An arginine on one of the target's strands has company of both charges: acidic residues from an antibody's light chain, and another arginine from its heavy chain. The target is a DUF600 family protein from an Anaerolineae bacterium, possibly just one domain of it, and the binder is an antibody Fv. Every structure and every verdict on binding here comes from computation rather than experiment.

Target: MMSERGFFDLTDTPTEEIYQVIGQFIAGAIPEAWLSATAYAEIEEEDHGLTFGVYVPAVAPDSIRDFAAGAELYLAFDELRRRLRKPGQVPWVKAQFTVQRDGRFDLEFTYPEDA

Starting design: VH: QVQLVQSGAEVKKPGSSVKVSCKASGGTLSTNTVSWVRQAPGQGLEWMGGILTLTGKTNYAQKFQGRVTITADESTSTAYMELSSLRSEDTAVYYCARQGFSLRGSEDDDPSLEVIWGQGTTVTVSS VL: QSALTQPASVSASPGQSITISCTGTSSDVGGYAYVSWYQQHPGKAPKLLIFDVDERPSGVSHRFSGSKSGNTASLTISGLQAEDEADYYCASLYDLLNAVFGTGTKVTVL

Predicted structure:
């Protein structure tokens, strides 16, 4: 994950390991026991995007709390965006990565309407 | 095919420390969750703690808080568990287990949740 | 931080079905906690049998099934076979870094 230069670089990371990276940074960002968590990415152009996240705390399972999505999570989604393009389509503009506490996850993409 | 290979058996004096290693072969630990579980002779499984190997975040069972340290080395695909201030009741087999994140398929029947266990490391604490 | 409660032992003849209980509280088994079951033969590492209450990993026989009601999860082994003689543990997971095991059940095939 770390390059020989000491900064976060996923260029040589296999796609399946990028899923692991996303899951790790979601789980690592949550400060308490949790049941499920969702990271959202909204990336329209290179350099122009955001990531944010919510989770269901174990102590309050009917509630939703925010977690701070860091730069590593954004970079992981950005790299995933470059790799998971369908042939003949523009890249997705929104992604949802929902992970359960047992490590199972769902991944959903939203594409531009005119694409 | 990933296997977890643990360091060999150890005999320790009371009051000392032990550091058990858990190395992935045929794969990596760098993007996994690793747990440490022990089993005293004739007893059940006891969760000690775990680590998110990429972020370094750990959590320990309250019983072991202050005595256990779990670490991971990405460059060698190895996790470590160190238990200090050993007593005779710490005599046990110590297991590492690793778990990754699994994509749910469009079909509900078979998103496999893979949990891989090491072979176990016997630690004997005797005077 | 109490272990989940299981019966110490259960026995039955080949071909019969058995059910192993795993009792916790409303904050673990009874809540939104995920429940897993492990099989352990003597001298071997545990093997995952059931995750998320009732789901089987690839390669696990359909003779193993799980369920949950209230604060109790159950593992059912149908068509009991000699190789099912082992120890069985439930586990409750709150997130990837928090777990607790049940007390364990020795299954004897008569």
């Amino acid at each position: 994950m770390m390059s020989e230069r000491g900064f976060f670089d996923l260029t040589d990371t296999p796609t399946e390991e990028i899923y692991q990276v996303i899951g790790q940074f979601i789980a690592g960002a949550i400060p308490e026991a949790w049941l499920s968590a969702t990271a959202y990415a909204e990336i329209e152009e290179e350099d122009h995007g955001l990531t944010f996240g919510v989770y269901v705390p174990a102590v309050a399972p009917d509630s939703i709390r925010d977690f701070a999505a860091g730069a590593e999570l954004y970079l992981a989604f950005d790299e995933l965006r470059r790799r998971l393009r369908k042939p003949g389509q523009v890249p997705w503009v929104k992604a949802q990565f929902t992970v359960q506490r047992d490590g199972r996850f769902d991944l959903e993409f939203t594409y531009p309407e005119d694409a | 095919q990933v296997q977890l290979v643990q360091s060999g058996a150890e005999v320790k004096k009371p009051g000392s420390s032990v550091k058990v290693s858990c190395k992935a072969s045929g794969g990596t630990l760098s993007t996994n969750t690793v747990s440490w579980v022990r089993q005293a002779p004739g007893q059940g499984l006891e969760w000690m703690g775990g680590i998110l190997t990429l972020t370094g975040k750990t959590n320990y069972a309250q019983k072991f808080q202050g005595r256990v340290t779990i670490t991971a080395d990405e460059s060698t695909s190895t996790a470590y568990m160190e238990l200090s201030s050993l007593r005779s009741e710490d005599t046990a087999v110590y297991y590492c287990a690793r778990q990754g994140f699994s994509l749910r398929g469009s079909e509900d029947d078979d998103p496999s949740l893979e949990v891989i266990w090491g072979q176990g490391t016997t630690v004997t604490v005797s005077s | 931080q109490s272990a989940l409660t299981q019966p110490a032992s259960v026995s039955a003849s080949p071909g019969q079905s058995i059910t192993i209980s795993c009792t916790g509280t409303s904050s673990d088994v009874g809540g939104y906690a995920y429940v897993s079951w492990y099989q352990q033969h003597p001298g071997k590492a545990p093997k995952l049998l059931i995750f998320d209450v009732d789901e089987r990993p690839s390669g696990v026989s359909h003779r193993f099934s799980g369920s949950k009601s209230g604060n109790t999860a159950s593992l059912t082994i149908s068509g009991l076979q000699a190789e099912d003689e082992a120890d069985y543990y439930c586990a409750s997971l709150y997130d990837l870094l928090n777990a607790v095991f049940g007390t364990g059940t020795k299954v004897t095939v008569l």

H: and L: mark the binder's heavy and light chains, and residues without a prefix are the target's. Numbering is sequential along each chain, not by an antibody scheme. The starting design is our first working design.

## L:Y32 in CDR-L1

Would L:Y32→D be predicted to bind better or worse than the working design? Neither; it is about the same. Aspartate loses the ring's contact with L35 but keeps the backbone hydrogen bond to R101, while L:L96 gains a bond to R101 and contact with G103, which may compensate. We keep tyrosine.

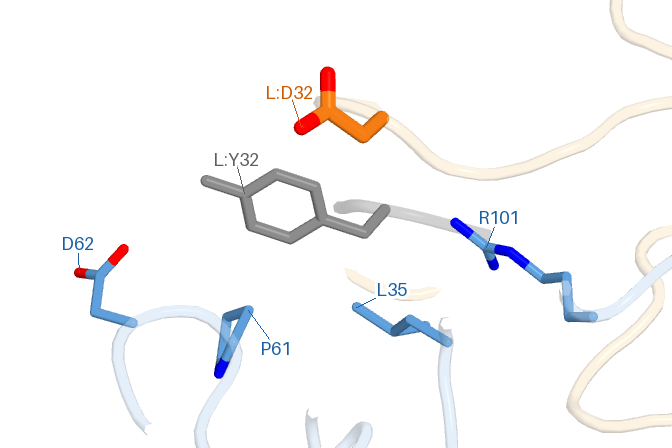
L:Y32→D near L35, P61 and R101, with the old side chain gray, the new one orange and target residues blue. Throughout, dashed lines are the polar contacts of just the one model drawn; only those that persist from model to model count as bonds in the text.

## H:L52 in CDR-H2

Is H:L52→Y a predicted improvement? No, a step backward. Both residues lie against Q24 and A27 on the target's helix, but H:P111 loses R104 and L:L93 loses its hydrogen bond to R101. Perhaps the larger ring nudges the binder out of place. Leucine stays.

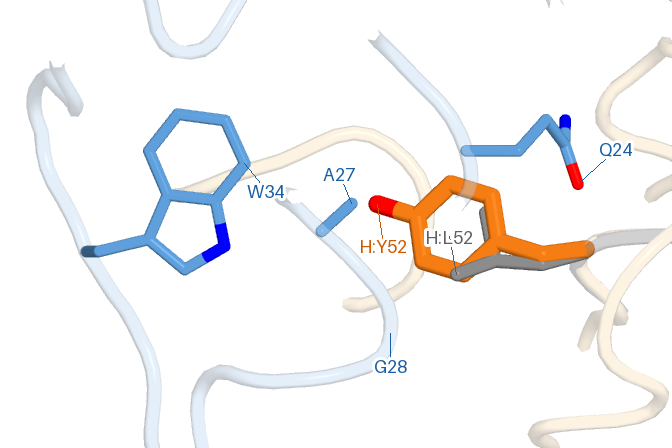
H:L52→Y beside Q24, A27 and G28.

## H:R104 in CDR-H3

Which way does computed binding move with H:R104→Q? Nowhere; it stays flat. Glutamine keeps the backbone pairing with F105 and gives up the salt bridge to D106, and L:E55 loses its own bridge to R104. The positive charge beside the target's R104 also goes, so lost attraction and relieved repulsion may cancel. We keep arginine.

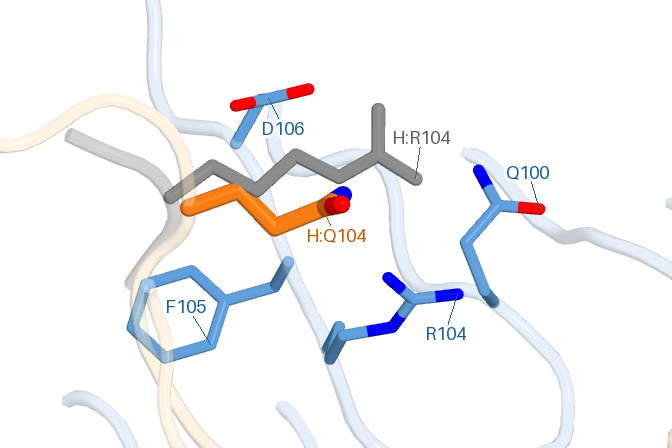
H:R104→Q with the target's R104, F105 and D106.

## H:S102 in CDR-H3

Should we expect tighter or weaker binding from H:S102→L? Weaker. Serine's backbone pairs with those of G103 and F105. Leucine loses that pairing and meets Q20 and Q24 on the helix instead, suggesting that a bulky side chain cannot fit while the loop lies along the strand. We discard it.

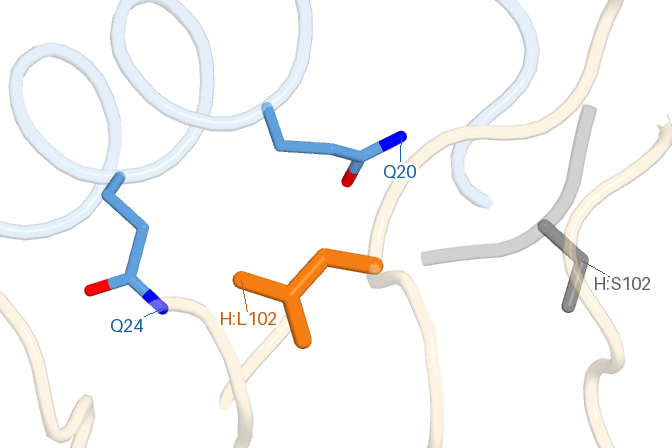
H:S102→L near Q20 and Q24, with the old binder laid onto the new pose.

## H:T31 in CDR-H1

Does H:T31→S improve on the working design? No, the predictions are roughly equal. Serine still touches Q20, so threonine's methyl group seems to add little. L:L93 again loses its bond to R101, this time with no evident cost. Threonine remains.

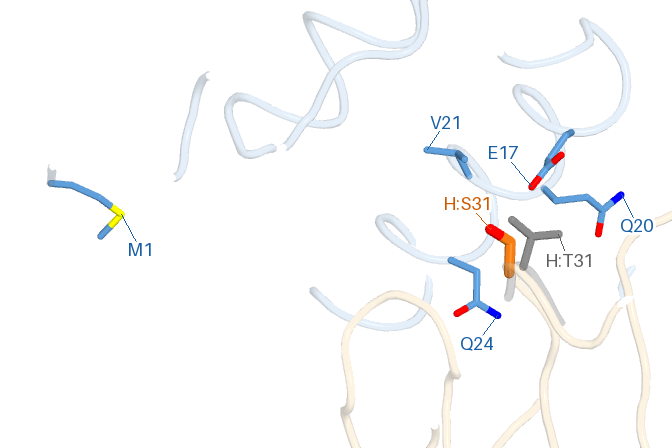
H:T31→S near E17, Q20 and Q24.

## H:Q99 in CDR-H3

Where does H:Q99→N take predicted binding? Downward. Glutamine hydrogen-bonds to the backbone of D102. Asparagine offers the same amide on a shorter arm and holds no lasting contact, so reach probably matters. H:K57 also loses its bond to A27. We keep glutamine.

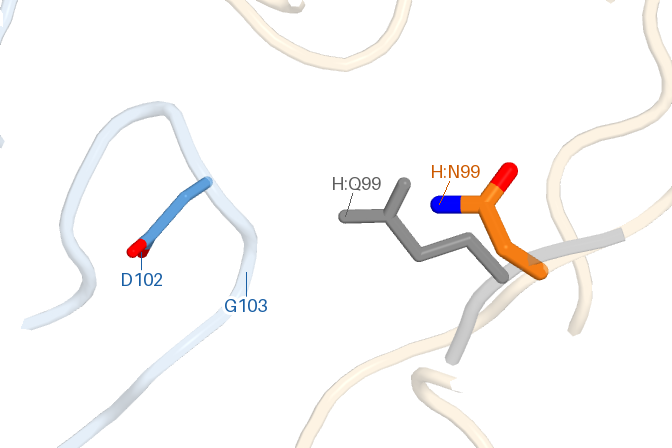
H:Q99→N beside D102 and G103.

## Back to H:R104

Is H:R104→E better or worse in the model? Worse; binding drops. Glutamate keeps neither the salt bridge to D106 nor the pairing with F105. The disturbance spreads, as H:Q99 lets go of D102 and H:F101 leaves Q20 and G23. Since neutral glutamine is tolerated, the likely trouble is a negative charge near D106. Arginine stays.

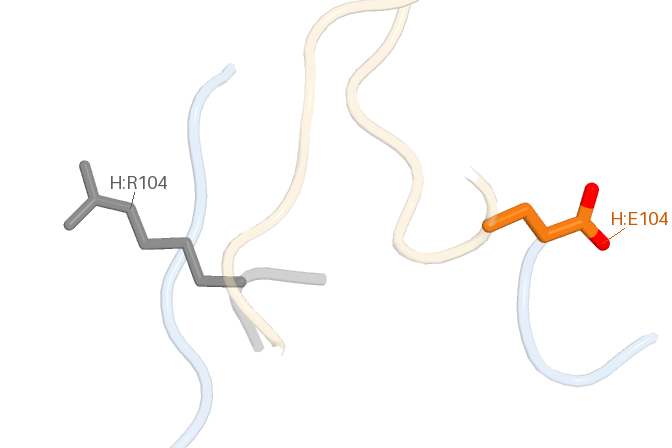
H:R104→E, with the old binder laid onto the new pose and no target residue close enough to draw.

## H:L54 in CDR-H2

Is H:L54→F expected to be an advance? No, a setback. Leucine nestles among M1, V21, Q24 and F25. Phenylalanine trades M1 for F8 and keeps the rest, but neighboring hydrogen bonds vanish, from H:T53 to Q24 and from H:K57 to A27. The ring may hold the loop too far from the helix, and we drop it.

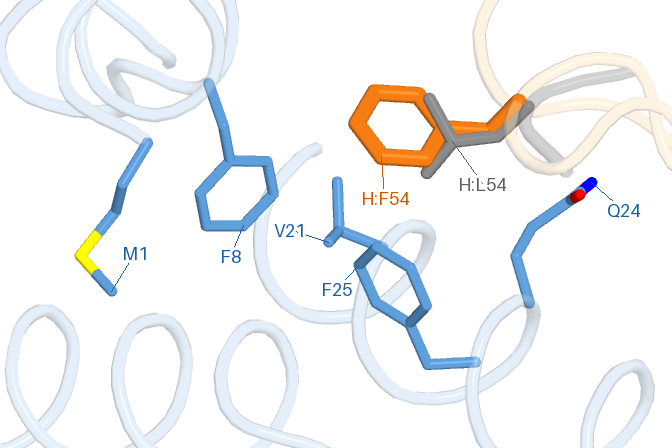
H:L54→F among M1, F8, V21, Q24 and F25.

## H:F101 in CDR-H3

In which direction does H:F101→W send computed binding? Down. Phenylalanine sits between helix and strands, touching Q20, G23, Q24, V99, G103 and F105. Tryptophan keeps the backbone bond to Q20 but loses close packing with Q20, Q24 and F105. Its double ring appears to fit this pocket poorly, so phenylalanine stays.

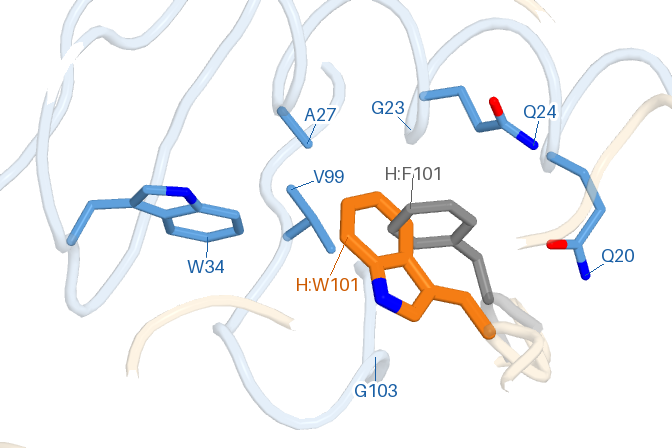
H:F101→W among Q20, G23, Q24, V99 and G103.

## L:Y94 in CDR-L3

Would L:Y94→W be predicted to strengthen or weaken binding? Neither. Tyrosine only grazes A33, W34, L35 and R101, and tryptophan is just as peripheral, no longer brushing L35. The larger ring finds no new grip, and we keep tyrosine.

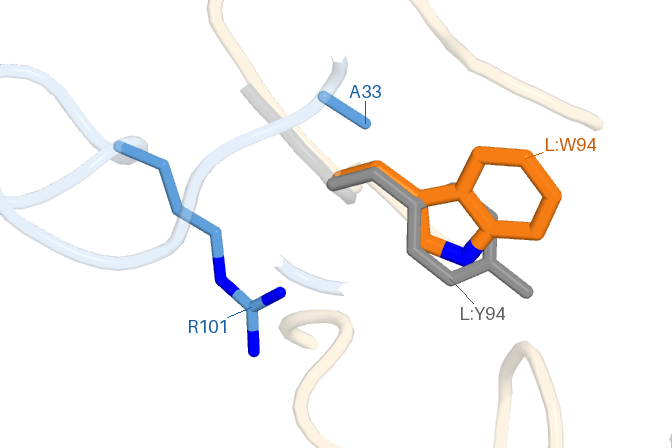
L:Y94→W near A33 and R101.

## H:L103 in CDR-H3

Is H:L103→K an improvement in the prediction? Yes, it is. Lysine rests against F105 as leucine does, and H:T31 picks up M1. Lysine's hydrocarbon stem may preserve the packing while its charged tip suits the solvent, though the contacts do not settle the cause. This becomes the working design.

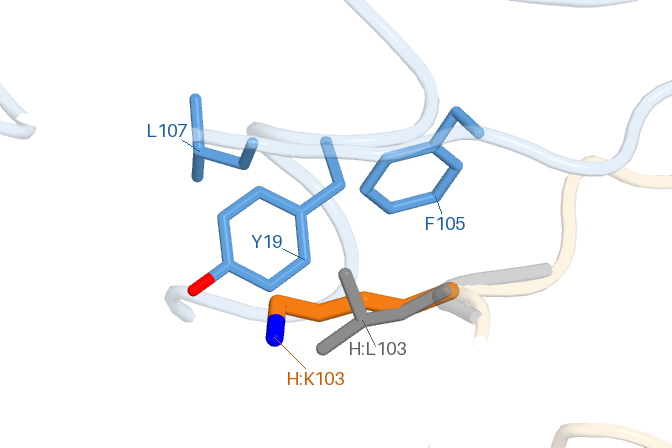
H:L103→K near Y19, F105 and L107.

## L:E55 in CDR-L2

How does modelled binding respond to L:E55→Q? It stays flat. The salt bridge to R104 disappears, and glutamine makes no lasting contact in its place. L:D52 also pairs with that arginine, which may make this bridge dispensable. We keep glutamate.

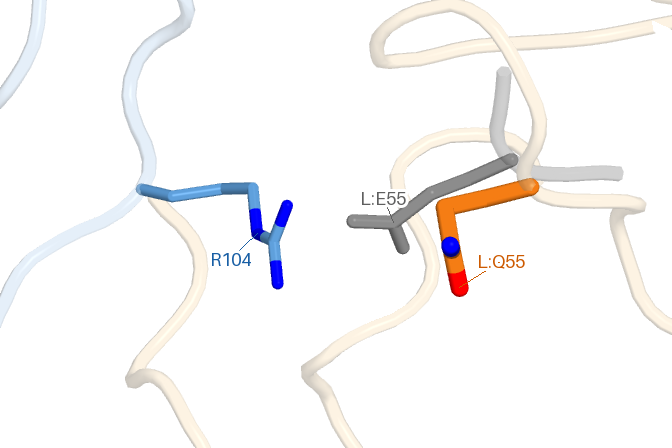
L:E55→Q near the target's R104.

## L:L93 in CDR-L3

Do we expect better or worse binding from L:L93→I? About the same. Isoleucine loses contact with D102 but retains the backbone bond to R101, and L:F51 gains contact with R104. The side chain's branching seems to matter little, and leucine remains.

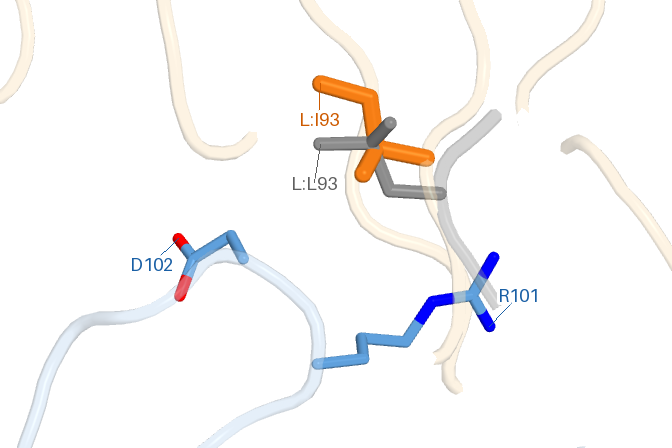
L:L93→I beside R101 and D102.

## Back to H:S102

Does H:S102→G beat the working design? Yes, predicted binding improves. The backbone pairing with G103 and F105 survives, H:L113 now reaches G103 and R104, and H:T55 reaches Q24, although H:T31 loses M1. Together with the leucine result, this suggests that space is tight and that removing the side chain lets the loop settle. We carry glycine forward alongside H:K103.

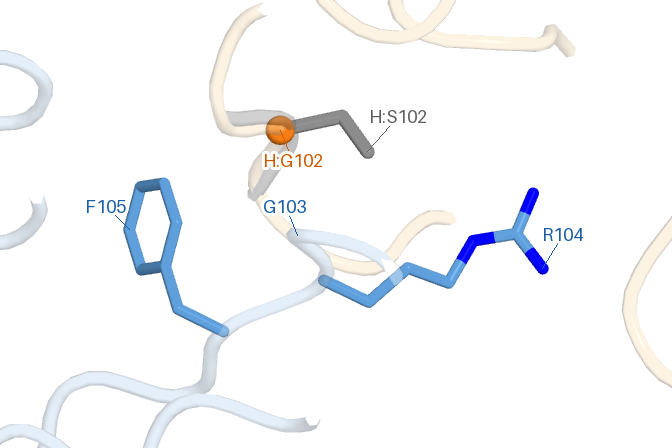
H:S102→G alongside the target's G103, R104 and F105.

## Back to H:F101

Which way does H:F101→Y move the prediction? Neither way. Tyrosine keeps all of phenylalanine's contacts and adds a hydrogen bond to the backbone of G23, while L:L96 loses touch with R101. The new bond may only repay the cost of taking a hydroxyl out of water. We keep phenylalanine.

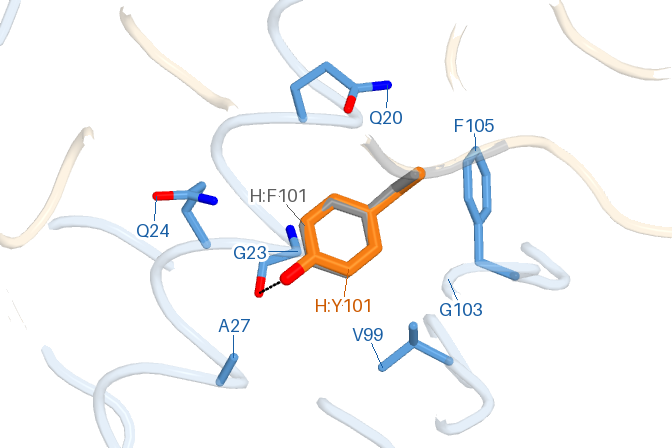
H:F101→Y among Q20, G23, Q24, V99, G103 and F105.

## L:Y34 in CDR-L1

Is L:Y34→I predicted to bind more tightly or less? Much the same. Isoleucine still meets R101 and D102 but no longer Q100, while L:Y94 gains a backbone bond to R101. An aromatic ring seems optional here, though tyrosine stays.

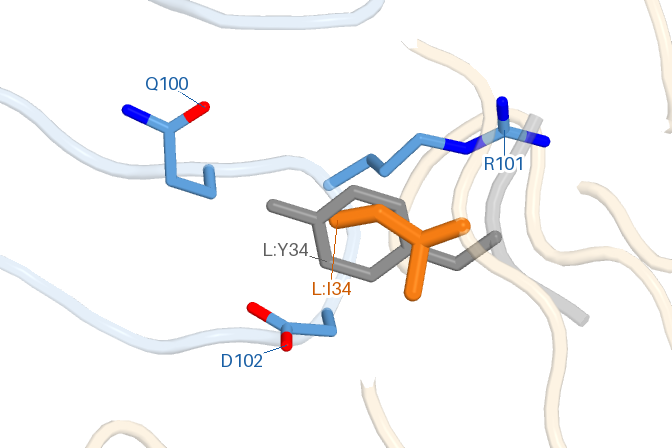
L:Y34→I beside Q100, R101 and D102.

## H:T33 in CDR-H1

Is H:T33→I a step forward in the model? Yes, an improvement. Both side chains merely skim Q24, and the only other change is that H:L52 loses its contact with Q24. The contacts do not explain the gain. Isoleucine joins the working design.

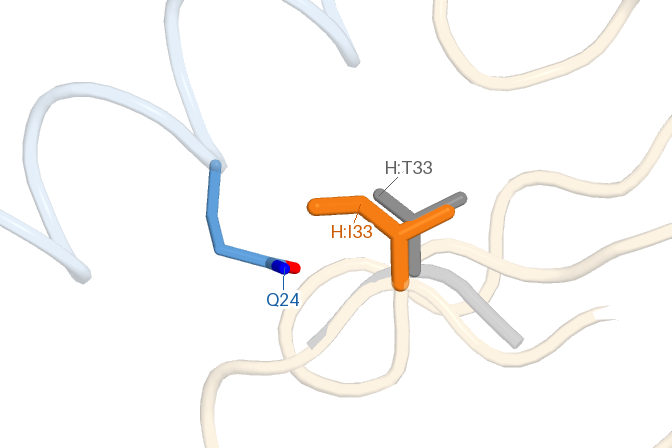
H:T33→I near Q24.

## What the target wants

The best design carries H:T33→I, H:S102→G and H:L103→K. It is predicted to bind far better than the starting design, and its modelled interface is a confident one.

Final design: VH: QVQLVQSGAEVKKPGSSVKVSCKASGGTLSTNIVSWVRQAPGQGLEWMGGILTLTGKTNYAQKFQGRVTITADESTSTAYMELSSLRSEDTAVYYCARQGFGKRGSEDDDPSLEVIWGQGTTVTVSS VL: QSALTQPASVSASPGQSITISCTGTSSDVGGYAYVSWYQQHPGKAPKLLIFDVDERPSGVSHRFSGSKSGNTASLTISGLQAEDEADYYCASLYDLLNAVFGTGTKVTVL

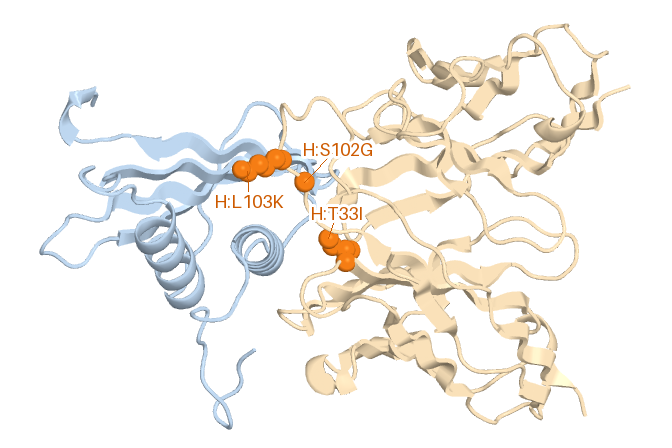
The whole final complex, with the target pale blue, the binder pale orange and the side chains that differ from the start as orange spheres.

The predictions favor a CDR-H3 that fills the pocket between helix and strands and pairs its backbone with G103 and F105. That means a single aromatic ring at H:101, phenylalanine or tyrosine, followed by glycine at H:102 and lysine at H:103 against F105. Position H:99 needs glutamine's reach to D102, and H:104 accepts arginine or neutral glutamine beside D106.

Along the helix, they favor leucines at H:52 and H:54, with CDR-H2 hydrogen-bonded to Q24, A27 and I30, and isoleucine nearby at H:33. The light chain covers W34, L35, R101, D102 and R104, and tolerates each single replacement tried there.

What they disfavor is extra bulk at H:52, H:54 and H:102, tryptophan at H:101, a shorter amide at H:99 and a negative charge at H:104.